Mutating a minibinder against aminoglycoside 6'-N-acetyltransferase I

The target was aminoglycoside 6'-N-acetyltransferase I from Actinomycetes.

Target sequence: MANRLGKFVIRRARAEDLDALHAMQDAAGHPRWGGDALQSSGHRVVQVALLGGALVGAGKTHLHREPDGPAPAGHYLGGVVVHPRFRRQGVGAGLTLARLDWIWERAESAYYFTNERNTASLRMHSRLGFAEIARRPSFHGVPADDPLSQLVLFRAAR

Starting binder: MSKEQKELLKLVKEGGKQREIIQLNEGKAPNPELFDKAIKDASVETLKKILKQQVKNFKAYLDNADNEEQKKNLKKHIKKAEKLLKK

In silico complex, binder last:
Amino acid sequence: MANRLGKFVIRRARAEDLDALHAMQDAAGHPRWGGDALQSSGHRVVQVALLGGALVGAGKTHLHREPDGPAPAGHYLGGVVVHPRFRRQGVGAGLTLARLDWIWERAESAYYFTNERNTASLRMHSRLGFAEIARRPSFHGVPADDPLSQLVLFRAAR
Amino acid sequence: MSKEQKELLKLVKEGGKQREIIQLNEGKAPNPELFDKAIKDASVETLKKILKQQVKNFKAYLDNADNEEQKKNLKKHIKKAEKLLKK
Repeated sequence: MANRLGKFVIRRARAEDLDALHAMQDAAGHPRWGGDALQSSGHRVVQVALLGGALVGAGKTHLHREPDGPAPAGHYLGGVVVHPRFRRQGVGAGLTLARLDWIWERAESAYYFTNERNTASLRMHSRLGFAEIARRPSFHGVPADDPLSQLVLFRAAR
Repeated sequence: MSKEQKELLKLVKEGGKQREIIQLNEGKAPNPELFDKAIKDASVETLKKILKQQVKNFKAYLDNADNEEQKKNLKKHIKKAEKLLKK
């Protein structure tokens, strides 16, 4: 689905986007996503943000099929990467909204967790209706960045 | 540093590499600097706590993993870690 957010277009990723995605991730100083990162399916979506045809951001979801204590089974927001020259222009928020729209087509809840120290991400997702439901050193086998700190788990309703 | 501390640190570091792969698969940006800082001068007790958490995390992640090579590597780490923790 193509989406406009002011001057950006957001659409589902294609296999042909991989080189541009890696170049954007390199520019951002972020590790490259793995070889199948761009494949979407019925259980996950990968979306890219474009400005004038140039890839300036990407975001993805992940489906956890089993609960892990207080962390439910369901659709989770995964990573968002934005080209450094295009930050603070709404690309990150736009990718999050587009991924939520995809989740809302198939679920009544969306989940998200991040390190307790990531205050910018916490504030943005709070504005989107995410409420804290748990804290743990890990959820679904994914650890916090600091092995002695916690992740904060959030839920939003459709 | 004691022999026990050296053994624990080596294995915790190996688990750290698997942790980074999991974070990438889940759309997170790993931060190995924070991990390395937390374990650099950690006591034996702290290293054991971290290793126990790695085992718990990797067992939980196996239920969701689709990559057979990753599953094999996680199982190897779990086996080594449980053996060392029983000493």

All structures and binding outcomes here were predicted by modeling, and none was measured.

1. The first mutant combined Ile22 to Lys and Glu26 to Met in the binder's first helix. Both original residues rested against target Val142, and Glu26 also hydrogen bonded to target His62. Predicted affinity fell sharply, and the starting design remained the template. No reliable binding mode emerged. Putting a charge beside a valine and removing a polar anchor were both plausible causes.

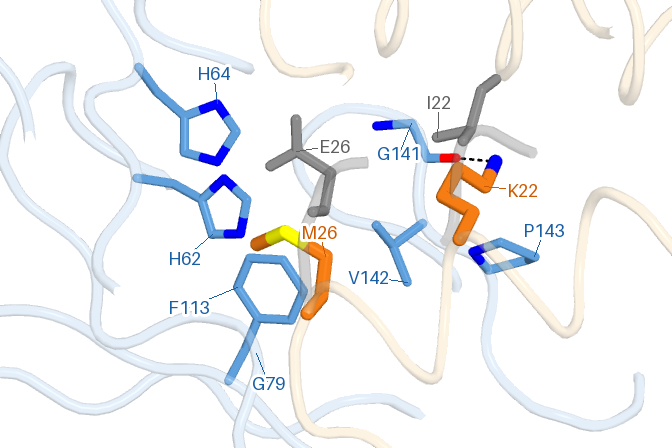
Ile22 to Lys and Glu26 to Met near target His62 and Val142, with old side chains gray, new ones orange and target residues blue. Only one of the repeated predictions is pictured each time, with dashes for its possible hydrogen bonds; the description keeps to bonds found in a majority of the models.

2. Ala29 to Lys changed a binder loop residue that only grazed target Asp145. Predicted binding was greatly improved, and this mutant became the template. Lys29 hydrogen bonded to Asp145 through its backbone, binder Glu26 gained a salt bridge to target Lys60, and binder Arg19 and Gln23 lost or rearranged hydrogen bonds. Lysine may have suited the acidic surroundings, but it formed no salt bridge itself, so the benefit could have been indirect.

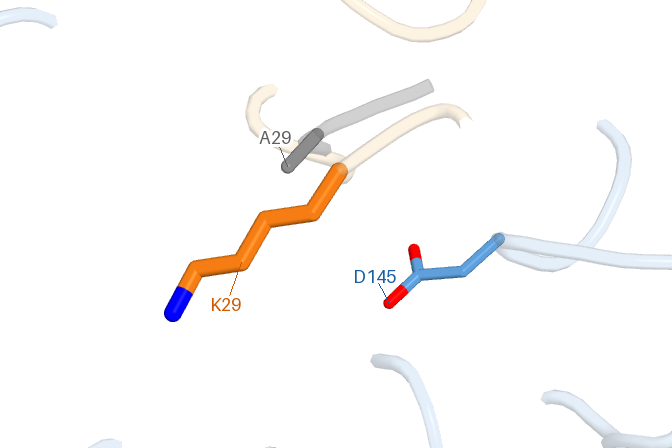
Ala29 to Lys beside target Asp145, with the old binder overlaid on the new pose.

3. Next came Asp66 to Ser, in the loop after the binder's third helix. The aspartate lay against target Trp33, made a backbone hydrogen bond with Gly34 and formed a salt bridge with Lys60. The mutation was predicted to destabilize the complex and was dropped. Serine preserved the Trp33 and Gly34 contacts but not the salt bridge, suggesting that the negative charge mattered.

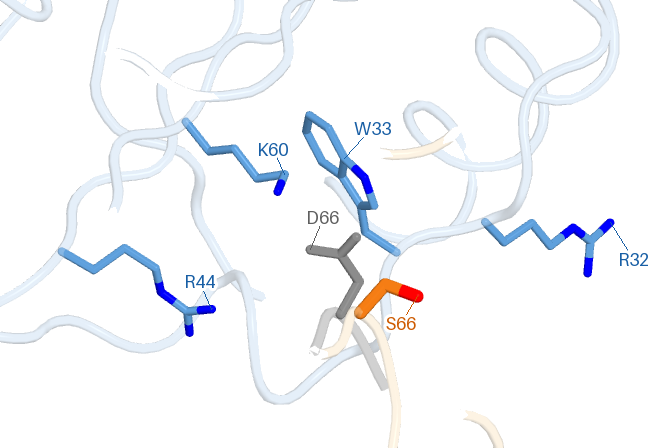
Asp66 to Ser with target Arg32, Trp33, Arg44 and Lys60.

4. Leu34 to Tyr was paired with Asn64 to Phe. Leu34, in the binder's second helix, touched target Asp146 and Leu148, while Asn64, in the third, hydrogen bonded to target His62. Predicted binding was reduced, so neither was kept. Tyr34 contacted target Arg117 and Asp146, leaving Leu148, and Phe64 lay against target His62 and His64 without a hydrogen bond. Either loss could have outweighed the new aromatic contacts.

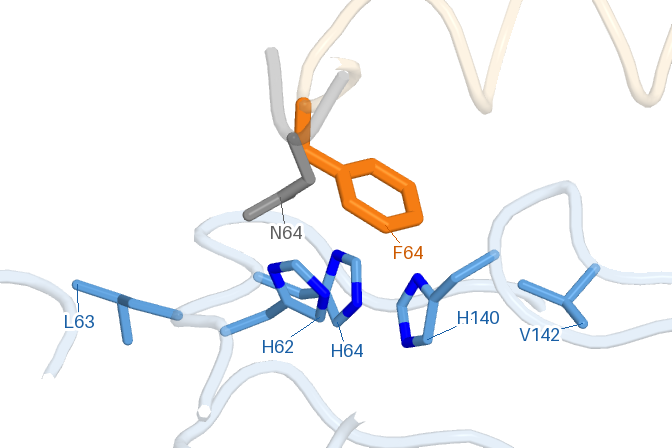
Asn64 to Phe among target His62, His64 and His140.

5. Ile22 to Glu placed an acid at the first-helix position that contacted target Val142. Predicted affinity fell steeply, and the template stayed as it was. The model could not place this binder with confidence. Since nothing else had been mutated, the likely explanation was that Val142 needed a hydrophobic partner here and a carboxylate was costly to bury.

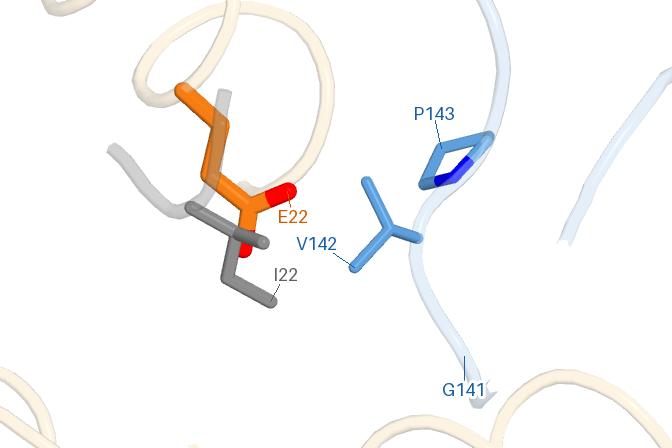
Ile22 to Glu beside target Gly141, Val142 and Pro143.

6. This mutant carried Arg19 to Leu and Lys28 to Phe. Arg19, in the binder's first helix, rested on target Pro143. Lys28, in the following loop, hydrogen bonded to the backbone of target Phe113 and touched Phe113, Val142 and Leu151. The pair was predicted to destabilize the complex severely and was discarded. Leu19 still touched Pro143, and Phe28 kept the packing and added target Thr114, but lost the hydrogen bond. That bond may have been worth more than the extra packing, although Leu19 could have shared the blame.

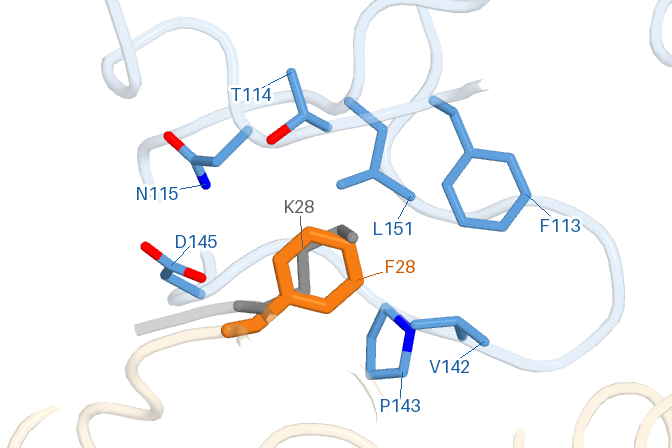
Lys28 to Phe near target Phe113, Thr114, Val142 and Leu151.

7. Ile22 to Lys was combined with Pro30 to Ser. The isoleucine sat against target Val142, whereas the proline, in the binder's loop, only brushed target Asp145. Predicted binding was greatly reduced, and both mutations were set aside. No dependable pose was found. A charge at position 22 was again the obvious suspect, but losing proline might also have loosened the loop.

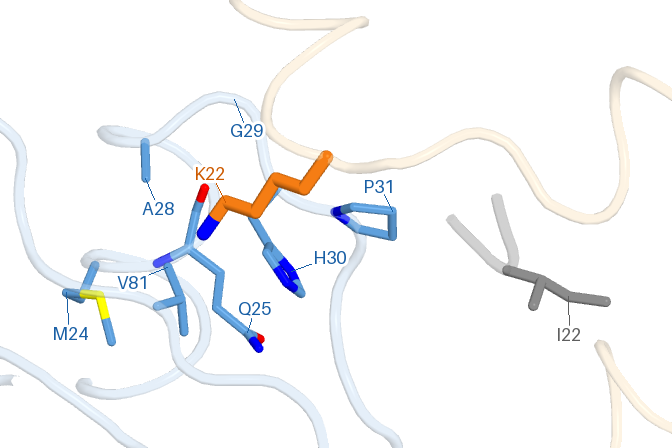
Ile22 to Lys with the mutant overlaid on the earlier pose, showing target Met24, Gln25, His30, Pro31 and Val81.

8. Asn57 to Arg lengthened a residue in the binder's third helix that hydrogen bonded to target Ser138 and lay against Gly141. A large fall in predicted affinity followed, leaving the template unchanged. Arginine retained both interactions and even added packing on Ser138, so the contacts did not explain the result. Its bulk or positive charge may have been unwelcome here.

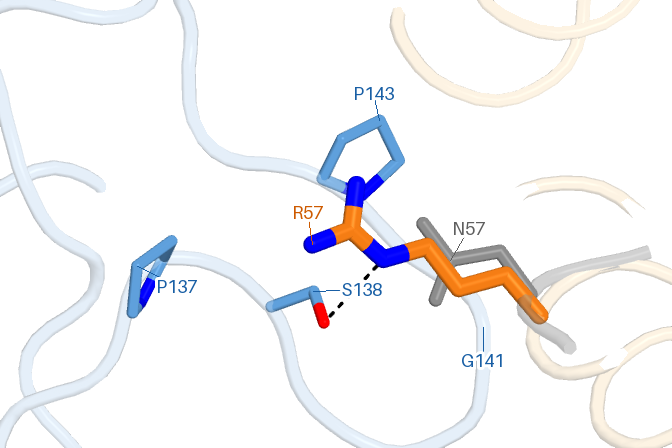
Asn57 to Arg beside target Ser138, Gly141 and Pro143.

9. Glu26 to Met was tested alone. In the template, this binder glutamate formed a salt bridge with target Lys60, hydrogen bonded to His62 and the Gly79 backbone, and touched Val142. The mutation was predicted to destabilize the complex strongly and was not kept. Methionine fitted against target His62, Gly78 and Val142 but made none of the polar bonds. Filling the space apparently could not replace the carboxylate.

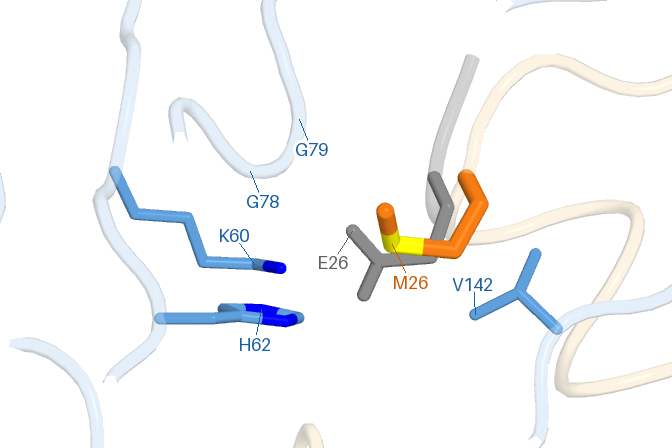
Glu26 to Met among target Lys60, His62, Gly78, Gly79 and Val142.

10. Asn57 to Asp and Asn64 to Tyr both altered the binder's third helix, where Asn57 contacted target Ser138 and Gly141 and Asn64 hydrogen bonded to target His62. Predicted affinity rose, and the double mutant became the template. Asp57 kept its predecessor's contacts. Tyr64 gave up the His62 hydrogen bond but nestled against target His62, His64 and His140 and hydrogen bonded to the His140 backbone. A ring with a hydroxyl plausibly suited this histidine cluster, though the gain could not be assigned to either mutation alone.

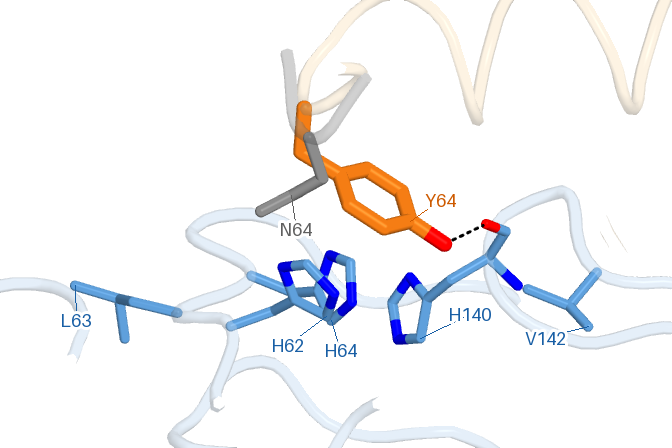
Asn64 to Tyr with target His62, His64 and His140.

11. Glu26 to Asp and Asp57 to Glu shortened one binder acid and lengthened another. Glu26 bonded to target Lys60, His62 and Gly79, and Asp57 to target Ser138. Predicted binding was reduced by a wide margin, so the pair was dropped. Asp26 retained only its contact with target Val142, while Glu57 kept the Ser138 bond and extended to Pro143. Aspartate was probably too short at position 26, although extra length at 57 may also have hurt.

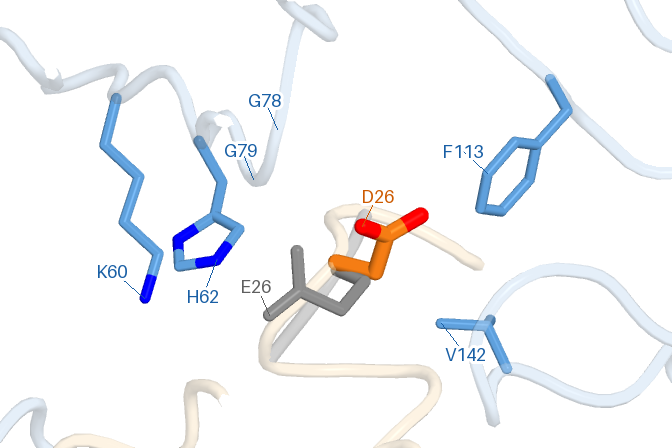
Glu26 to Asp near target Lys60, His62, Gly79 and Val142.

12. Asn67 to Thr replaced a binder loop residue that hydrogen bonded to the backbone of target Arg32. Predicted affinity fell, and Asn67 was retained. Threonine made only glancing contact with target Arg32 and Gly34, and binder Asn25 and Asp66 lost hydrogen bonds to the same target loop. The shorter, branched side chain seemed unable to stand in for the amide.

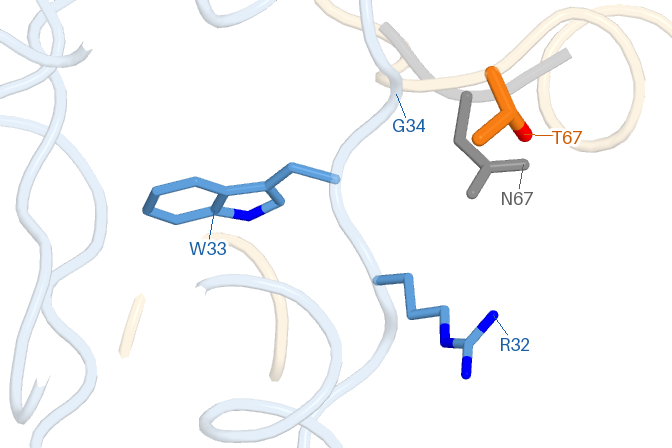
Asn67 to Thr beside target Arg32, Trp33 and Gly34.

13. Tyr64 to Glu exchanged the binder ring lying against target His62, His64 and His140 for an acid. This was predicted to destabilize the complex, and the tyrosine stayed. Glu64 hydrogen bonded to target His62 and still touched His64, but lost all contact with His140. Reaching His140 thus appeared more valuable than bonding to His62, which also fitted the results with Asn and Phe at this position.

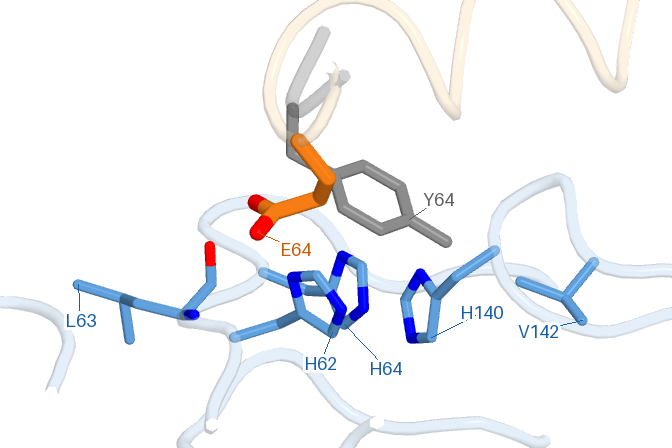
Tyr64 to Glu among target His62, His64 and His140.

14. Ala60 to Phe came together with Asp66 to Asn. Ala60, in the binder's third helix, lightly touched target His140 and Gly141. Asp66 by now formed salt bridges with target Arg44 and Lys60 and hydrogen bonded to the Gly34 backbone. Predicted binding was reduced, and neither was carried forward. Asn66 hydrogen bonded to target Lys60 but lost the salt bridges. Phe60 lay against target Asp68 and His140, while binder Tyr64 lost its hold on His140. Neutralizing the acid, crowding the tyrosine, or both could have been responsible.

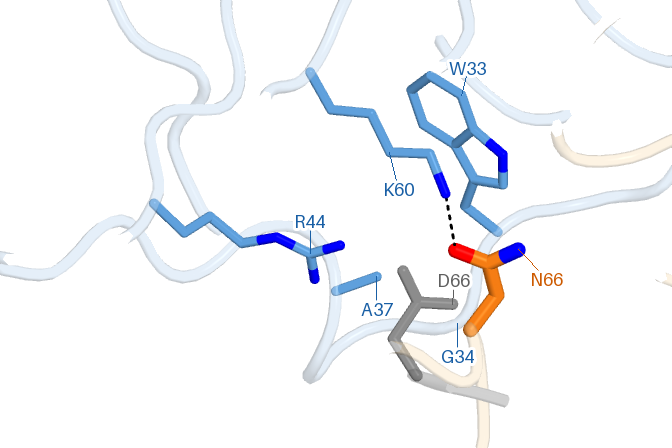
Asp66 to Asn near target Gly34, Arg44 and Lys60.

15. Lys28 to Ser shortened the binder loop residue that hydrogen bonded to the target Phe113 backbone and lay along Phe113 and Val142. Predicted affinity fell substantially, so the template was kept. Serine bonded to target Thr114 instead, and the binder shifted, with its Arg19, Ile21 and Gln23 losing contacts. Together with the phenylalanine mutant, this suggested that the site needed both a long side chain and a hydrogen bond donor at its tip.

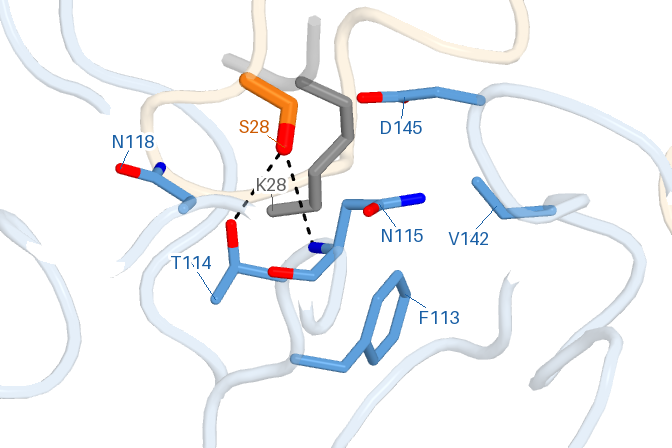
Lys28 to Ser with target Phe113, Thr114 and Val142.

16. Gln23 to Glu and Glu26 to Lys both changed charges on the binder's first helix. Gln23 rested on target Pro143 and hydrogen bonded to the Ala144 backbone, while Glu26 paired with target Lys60 and bonded to His62 and Gly79. Predicted binding was severely reduced, and the mutant was rejected. It yielded no trustworthy pose. Lys26 could have been repelled by target Lys60, and Glu23 by the nearby target Asp145, but their effects could not be separated.

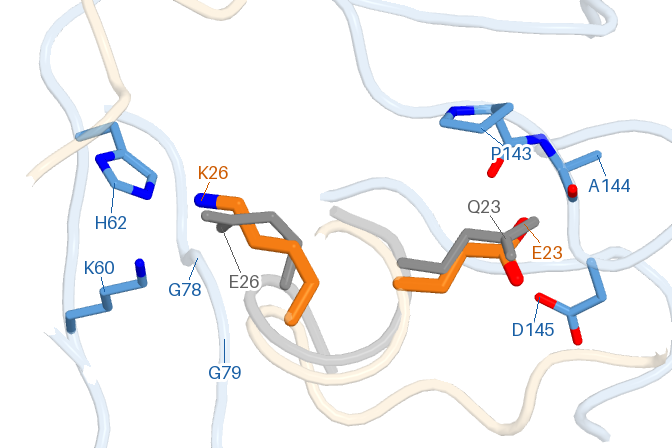
Gln23 to Glu and Glu26 to Lys near target Lys60, His62, Pro143 and Asp145, with the mutant overlaid on the earlier pose.

The best design overall was mutant 10, carrying Ala29 to Lys, Asn57 to Asp and Asn64 to Tyr. Its interface was modeled with confidence, and its predicted binding was greatly improved over the starting design.

Final binder: MSKEQKELLKLVKEGGKQREIIQLNEGKKPNPELFDKAIKDASVETLKKILKQQVKDFKAYLDYADNEEQKKNLKKHIKKAEKLLKK

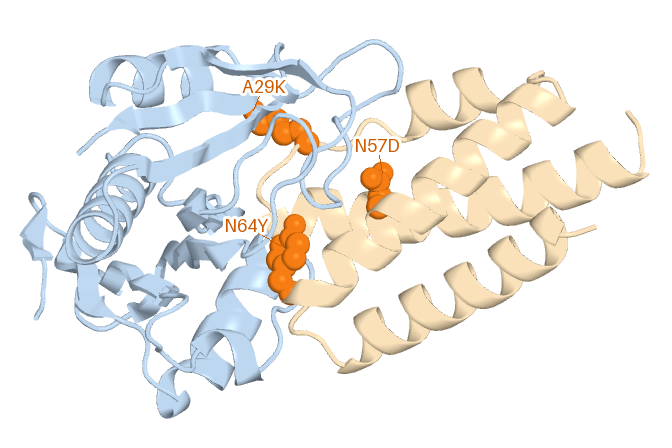
The final complex, with the target pale blue, the binder pale orange and side chains that differ from the start as orange spheres.

Against this target, the predictions favored a binder with hydrophobic Ile22 on target Val142, a full-length Glu26 reaching target Lys60, His62 and Gly79, and a long Lys28 donating a hydrogen bond to the target Phe113 backbone. Lysine was strongly preferred to alanine at binder position 29, beside target Asp145.

Farther along the binder, they favored a short Asp57 at target Ser138 together with Tyr64 among the target histidines, an acidic Asp66 facing target Arg44 and Lys60, and the amide of Asn67 at the target Arg32 backbone. They argued against a charge at binder position 22, arginine at 57 and removing the charge at 66. Above all, they disfavored trading the polar bonds at 26 or 28 for hydrophobic bulk or a shorter side chain.